Nanobody variants against ribonuclease VapC

The target is ribonuclease VapC: MILIETDVVSELMRPLPAPAVLDWFGRQDDAGLHLSAVGEAELRRGALIFPAGRRRDRLIAEINALVWDDFGHRVLPFDSAAAREFAAIFADRRAAGRAISFPDCQIAAIARCHGAAIATRNGRDFEGCGIKIVDPWIPR

The starting nanobody, numbered sequentially along its chain: QLQLVESGGGLVQAGGSMRLSCAASRNVTFFSVGWHRQAPGKQRELVAKIFARVTVYADSVKGRFTISRDNTKNTVYLQMNSLKVEDTAVYYCAAVTKDSSETYWGQGTQVTVSS

Here is the predicted structure of the unmutated complex.
Amino acid sequence: MILIETDVVSELMRPLPAPAVLDWFGRQDDAGLHLSAVGEAELRRGALIFPAGRRRDRLIAEINALVWDDFGHRVLPFDSAAAREFAAIFADRRAAGRAISFPDCQIAAIARCHGAAIATRNGRDFEGCGIKIVDPWIPR
Amino acid sequence: QLQLVESGGGLVQAGGSMRLSCAASRNVTFFSVGWHRQAPGKQRELVAKIFARVTVYADSVKGRFTISRDNTKNTVYLQMNSLKVEDTAVYYCAAVTKDSSETYWGQGTQVTVSS
Repeated sequence: MILIETDVVSELMRPLPAPAVLDWFGRQDDAGLHLSAVGEAELRRGALIFPAGRRRDRLIAEINALVWDDFGHRVLPFDSAAAREFAAIFADRRAAGRAISFPDCQIAAIARCHGAAIATRNGRDFEGCGIKIVDPWIPR
Repeated sequence: QLQLVESGGGLVQAGGSMRLSCAASRNVTFFSVGWHRQAPGKQRELVAKIFARVTVYADSVKGRFTISRDNTKNTVYLQMNSLKVEDTAVYYCAAVTKDSSETYWGQGTQVTVSS
């Protein structure tokens, strides 16, 4: 099970994605690929800060298709189990003097409660969270 | 229970073209759908797939092969141009549905490229 961060999703949606990311993606078992509800919130917030108009409407439609039509049940919630993992991760990071943002801590918590790895270019944000980190931009 | 049926394989001369088809047994929403191949004595490898509107090709087929989809027929195609002897393999259709936790595989269709 792999939780894909929004940076990986955004890269795959580009007209010409990085070759390393495409190669990594081609090797994955697609049944194991997931989004977080926090990642969904990030995508939707990014669209809604645009002025009302055709560009914003198109972006919202693309996000709806991705979330509802493509991922569906593979969008993982921040639920009570994730909230317990969140509390542990946040306390451990504070004790280590390594602050973590609330959204990143929520994503880490979702991943940890499912035993999932996180795929991201920005793996430093998740170090010390008790989760496996994969960088799709690094060649195998 | 979803079944995938490949068709369109056979014998073709090097430099030739061939189109494979994969039909799903029922109307489904695909999370991903694509083609893999297995040459004799080799491991199965990805050829092309469509995942969440992203199209991915293996480097060995880029510019020669095109994956496409006809949503009205629940069918996926692989157009293979400029075929080479090394393209000789059994070609398998693979799909993950929106609601499944597993990959569905077809039975495979033989493609043989003669020199």

All structures and binding effects described here are predicted by computation, and none has been measured.

The first candidate combines K49N in CDR2 with V96Y and K98Y in CDR3, and it ranks far worse than the start. Originally, binder K49 forms a salt bridge with target D30 and hydrogen-bonds to the F25 backbone, while V96 and K98 rest against target A31 and D69. The variant cannot be placed reliably, so no single swap can be blamed.

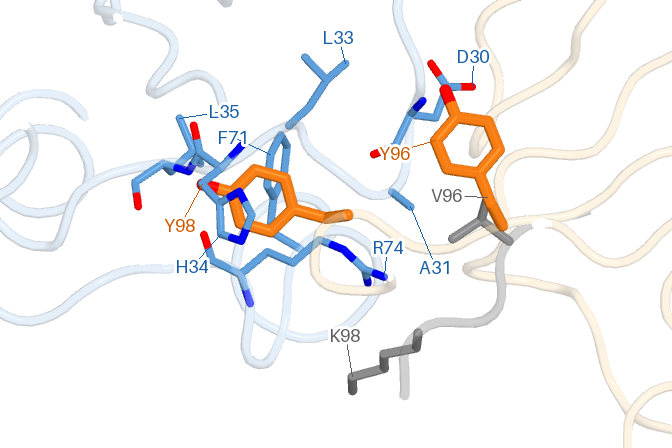
K98Y and V96Y are overlaid on the starting pose near target D30, A31 and R74, with old side chains gray, new ones orange and target residues blue. These views use one predicted model apiece and draw its polar contacts as dashes; some don't hold up in repeat predictions, and the text doesn't count them.

Swapping F51W, A52D and R53S together in CDR2 is strongly disfavored by the calculation. No dependable binding mode emerges. Binder F51 normally sits among target F25, D30, L33 and F71, where tryptophan may be too large, and an aspartate at 52 could repel target D70.

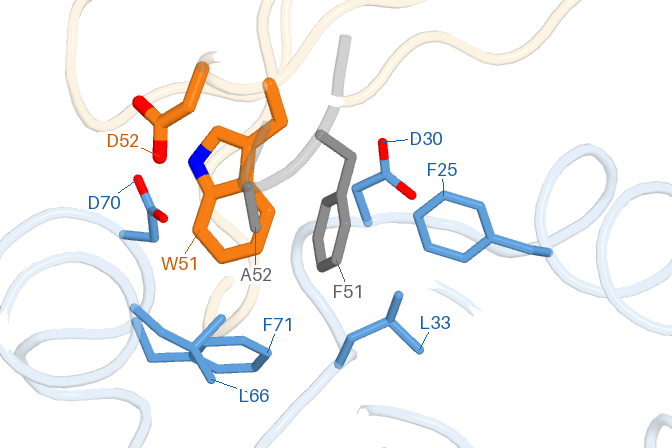
F51W and A52D are overlaid on the starting pose beside target F25, L33, D70 and F71.

S100M, alone in CDR3, is computed to be highly unfavorable. The serine's backbone hydrogen-bonds to target R74, whereas the methionine variant has no trustworthy placement. The longer side chain may not fit where the loop approaches the target.

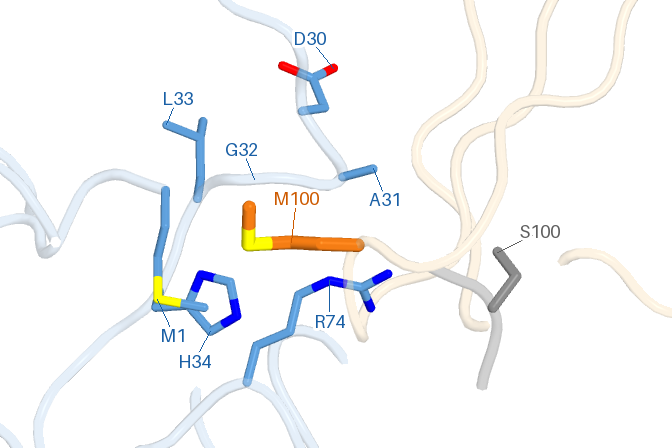
S100M is overlaid on the starting pose near target A31, H34 and R74.

With V28T in CDR1, the design ranks better and becomes the current lead. Neither valine nor threonine keeps a steady contact with the target, so the contacts do not explain the gain.

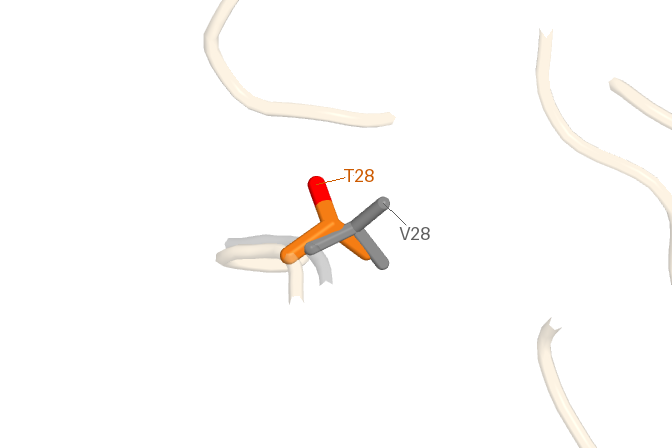
V28T is shown with no target residue close enough to draw.

The next candidate adds F31S and S32G in CDR1 and T97L in CDR3, and the modelled interface improves. Binder F31 lay against target D30, L33, D70, F71 and R74; serine instead hydrogen-bonds to R74 and the D70 backbone, which plausibly suits this charged patch. Binder G32 gives up a hydrogen bond to target D30, while L97 keeps the backbone bond to target R74. Nearby, binder K98 trades its hydrogen bonds for a salt bridge with target D69. All three swaps enter the current lead, though this comparison cannot divide the credit.

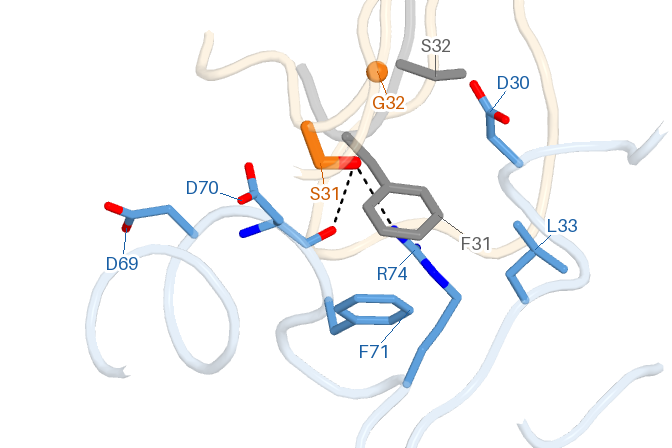
F31S and S32G appear with target D30, D70, F71 and R74.

R53L in CDR2 with V96K in CDR3 is expected to give a much weaker binder. In the current lead, R53 forms a salt bridge with target D70 and hydrogen-bonds to the E62 backbone; leucine merely leans on E62. Binder K96 exchanges contact with target A31 for a salt bridge to D29, but the backbones of binder L97 and S100 let go of target R74. The new charge pair apparently cannot offset these losses.

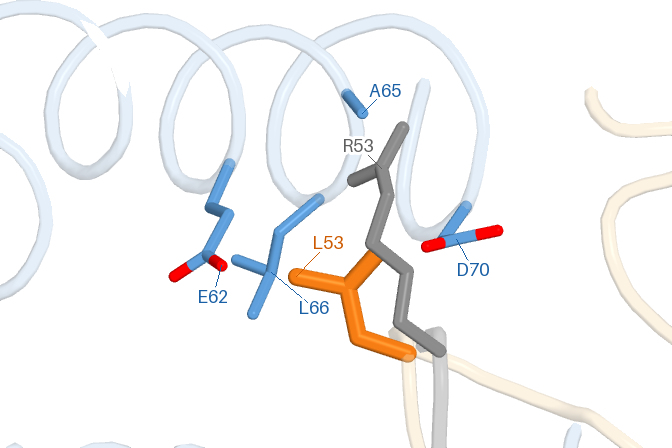
R53L is drawn beside target E62, A65 and D70.

On swapping S31L in CDR1, the modelled interface deteriorates sharply. Leucine touches target D70, F71 and R74 but loses the serine's hydrogen bonds to D70 and R74. This single change suggests that polar bonding is worth more here than added hydrophobic surface.

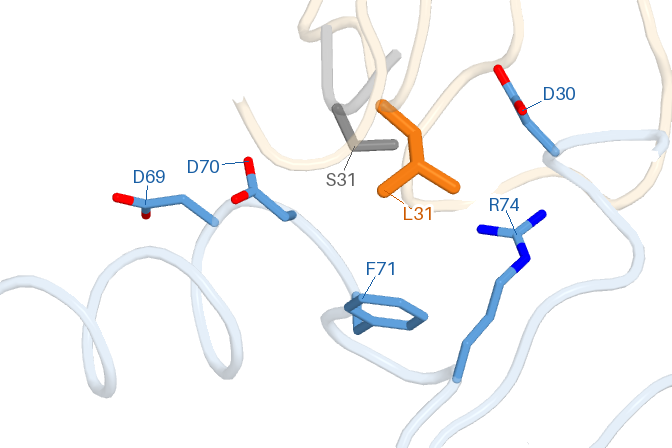
S31L is shown among target D70, F71 and R74.

Pairing K49W in CDR2 with L97A in CDR3 ranks far worse than the current lead. The model finds no convincing arrangement for the complex. Binder K49 had paired with target D30 and bonded to the backbones of F25 and Q28, a network that a bulky, neutral indole is unlikely to reproduce. The share due to L97A is unknown.

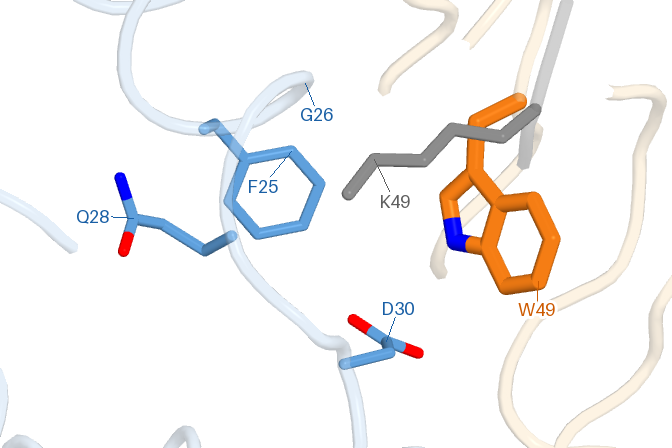
K49W appears next to target F25, G26, Q28 and D30.

The calculation strongly disfavors R53L combined with V54Y, both in CDR2. Tyrosine keeps the valine's contacts with target L12 and F25 and reaches M13 as well, while leucine again drops the arginine's polar links to target E62 and D70. R53L is now common to two poor candidates, which makes it suspect without clearing V54Y.

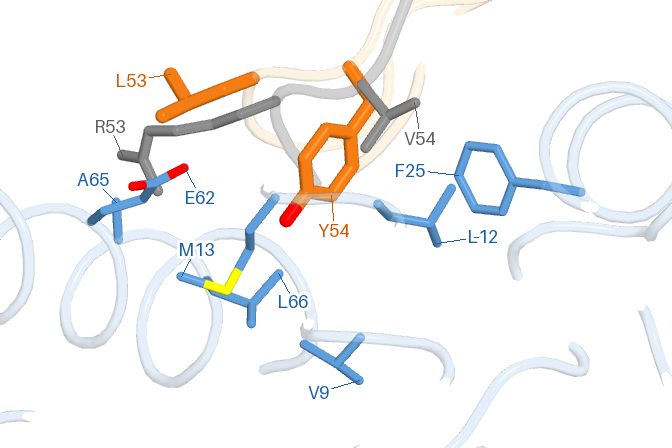
V54Y and R53L are drawn with target L12, M13, F25 and E62.

S101G in CDR3 is computed to be very unfavorable. The serine only grazes target A31, yet with glycine, binder L97 and S100 lose their backbone bonds to target R74 and binder T103 loses its bond to target D29. Extra flexibility may unsettle the loop shape that positions these neighbors.

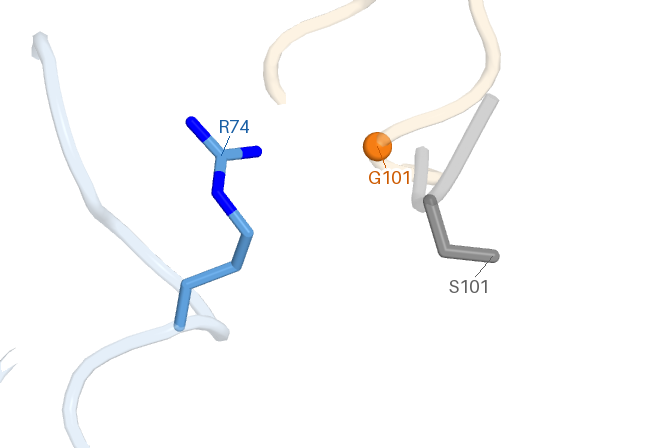
S101G is shown near target R74.

A candidate carrying A52K and V54S in CDR2 ranks much worse. Binder K52 gains a salt bridge to target D70 as binder R53 loses its own. S54 hydrogen-bonds to the target L12 backbone in place of the valine's nonpolar contacts with L12 and F25, and binder F51 comes away from target D30 and L33. The added polar contacts seem a poor trade for this packing.

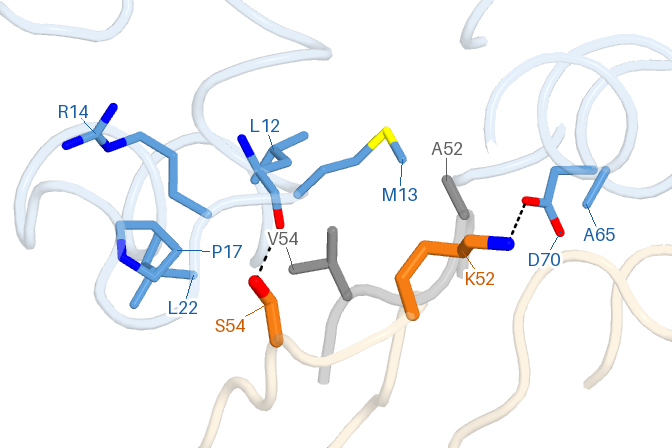
V54S and A52K appear with target L12, M13 and D70.

With S31E in CDR1, a far weaker binder is expected. Glutamate forms a salt bridge with target R74 but lacks the serine's bond to the D70 backbone. Binder L97 also releases target R74, and binder K98 leaves target D69. A longer, negative side chain may sit badly beside the target's D69 and D70.

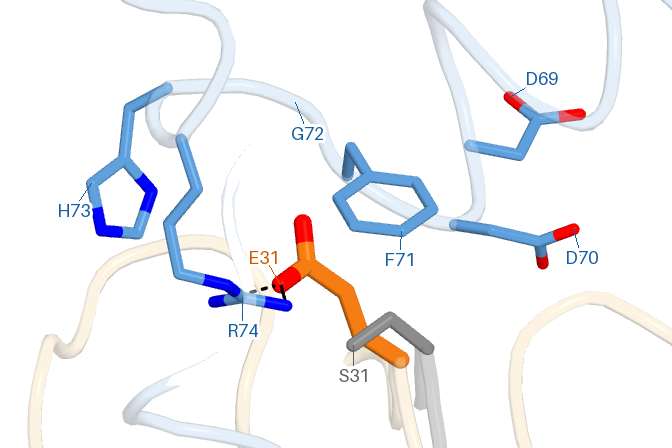
S31E is drawn beside target D69, D70 and R74.

F51L and R53G in CDR2 come with D99G in CDR3, and the modelled interface deteriorates greatly. Leucine retains target F25 and D30 but no longer reaches L33 or F71, and G53 makes none of the arginine's polar bonds. Position 99 hardly meets target H73 either way, although binder L97 and S100 lose their bonds to target R74. Any of these losses could contribute.

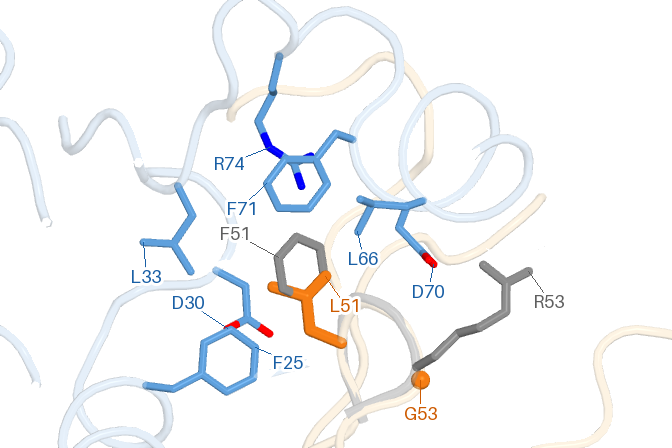
F51L and R53G are shown with target F25, L33, D70 and F71.

L97F and D99Q, both in CDR3, leave the ranking about the same, and the current lead stays. Binder F97 loses the backbone bond to target R74, and Q99, like the aspartate, only brushes target H73. That particular bond to R74 therefore appears dispensable when the rest of the interface holds.

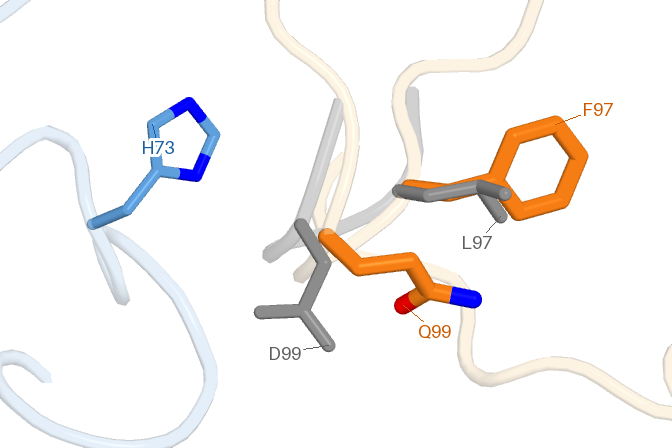
L97F and D99Q appear near target H73.

Combining K49Y in CDR2 with T103G in CDR3 is heavily disfavored by the calculation. The complex has no reliable predicted geometry. The swaps remove the lysine that pairs with target D30 and the threonine that bonds to target D29. Every replacement of binder K49 gives this kind of result, which points to its importance, although each comes with other swaps.

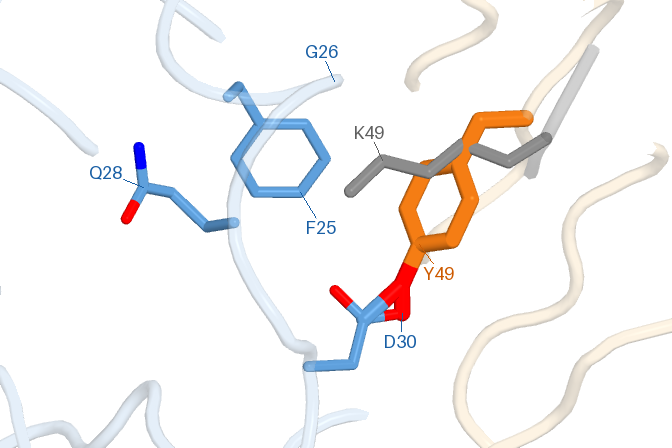
K49Y is drawn with target F25, G26, Q28 and D30.

F51M by itself in CDR2 ranks worse. Methionine preserves contact with target F25, D30 and F71 but misses L33. A flexible chain probably fills this largely hydrophobic site less completely than the phenyl ring does.

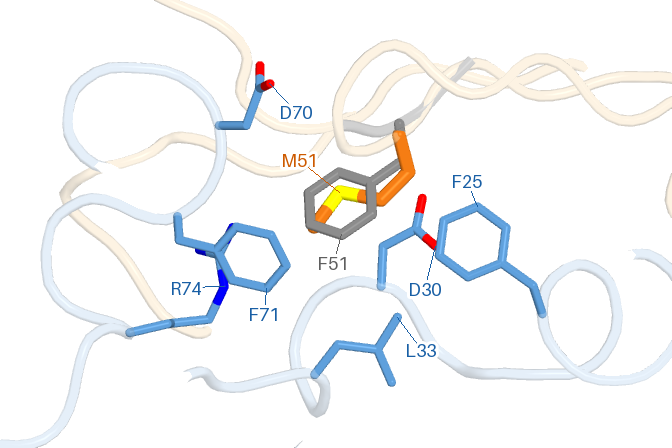
F51M is shown among target F25, D30, L33 and F71.

A52S and R53E in CDR2, together with D99L in CDR3, are computed to be strongly unfavorable. Binder S52 gains a hydrogen bond to target D70, but E53 holds no lasting contact, perhaps repelled by target E62 and D70. Binder L99 remains at the margin, F51 loses target L33, and the bonds from binder L97 and S100 to target R74 disappear.

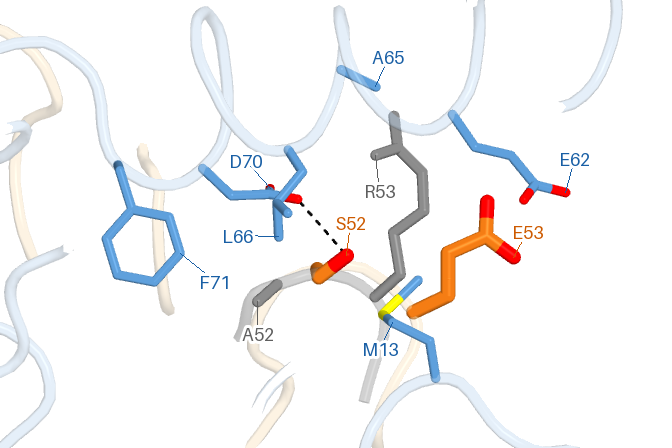
A52S and R53E appear beside target E62, A65 and D70.

G32S in CDR1 and L97T in CDR3 restore two starting residues, and the calculation favors the pair, making this the current lead. Binder S32 again hydrogen-bonds to target D30, T97 keeps the backbone bond to target R74, and binder S31 adds a bond to the target D69 backbone. The salt bridges from binder R53 and K98 vanish, so neither seems essential. The regained D30 bond is a plausible source of the gain, but the two swaps are not tested apart.

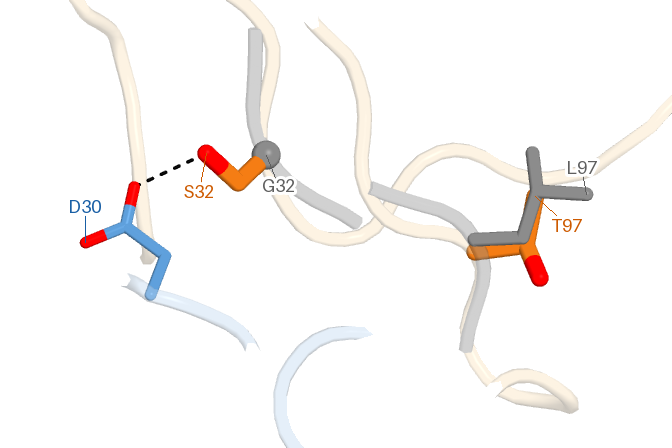
G32S and L97T are drawn with target D30.

This candidate is the best overall and ranks far better than the start, from which it differs by V28T and F31S. It also outranks the design with V28T alone, which isolates F31S as favorable.

Its sequence is: QLQLVESGGGLVQAGGSMRLSCAASRNTTFSSVGWHRQAPGKQRELVAKIFARVTVYADSVKGRFTISRDNTKNTVYLQMNSLKVEDTAVYYCAAVTKDSSETYWGQGTQVTVSS

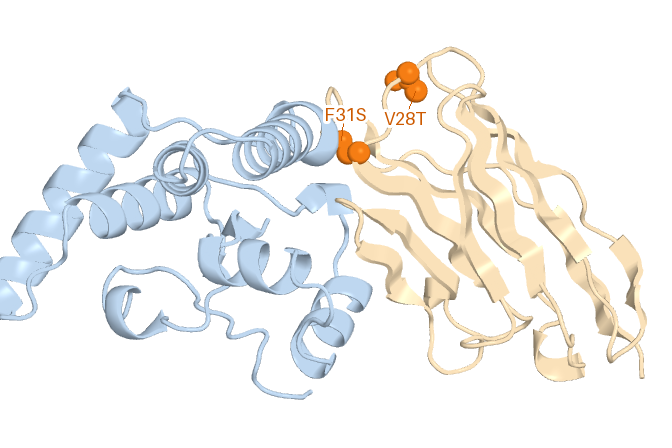
The whole final complex shows the target in pale blue and the binder in pale orange, with the V28T and F31S side chains as orange spheres.

Against VapC, the predictions favor a hydrophobic CDR2 patch bordered by well-placed polar groups. Binder position 51 does best as phenylalanine against target F25, L33 and F71, with valines at 54 and 56 also covering target F25. Lysine at 49 appears to anchor the binder to target D30 and the nearby backbone. In CDR1, serine is preferred at 31, bonding to target R74 and the D69 and D70 backbones, and the best design has serine at 32 facing target D30. Threonine at 28 helps for reasons the contacts do not reveal.

The predictions also favor keeping serines at binder positions 100 and 101, which seem to hold the CDR3 backbone against target R74, and, less certainly, arginine at 53 near the target's acidic E62 and D70. They argue against bulky or acidic side chains at 31, methionine at 51 or 100, and glycine at 101. A new salt bridge is no guarantee of a better modelled interface when existing packing or hydrogen bonds are lost along with it.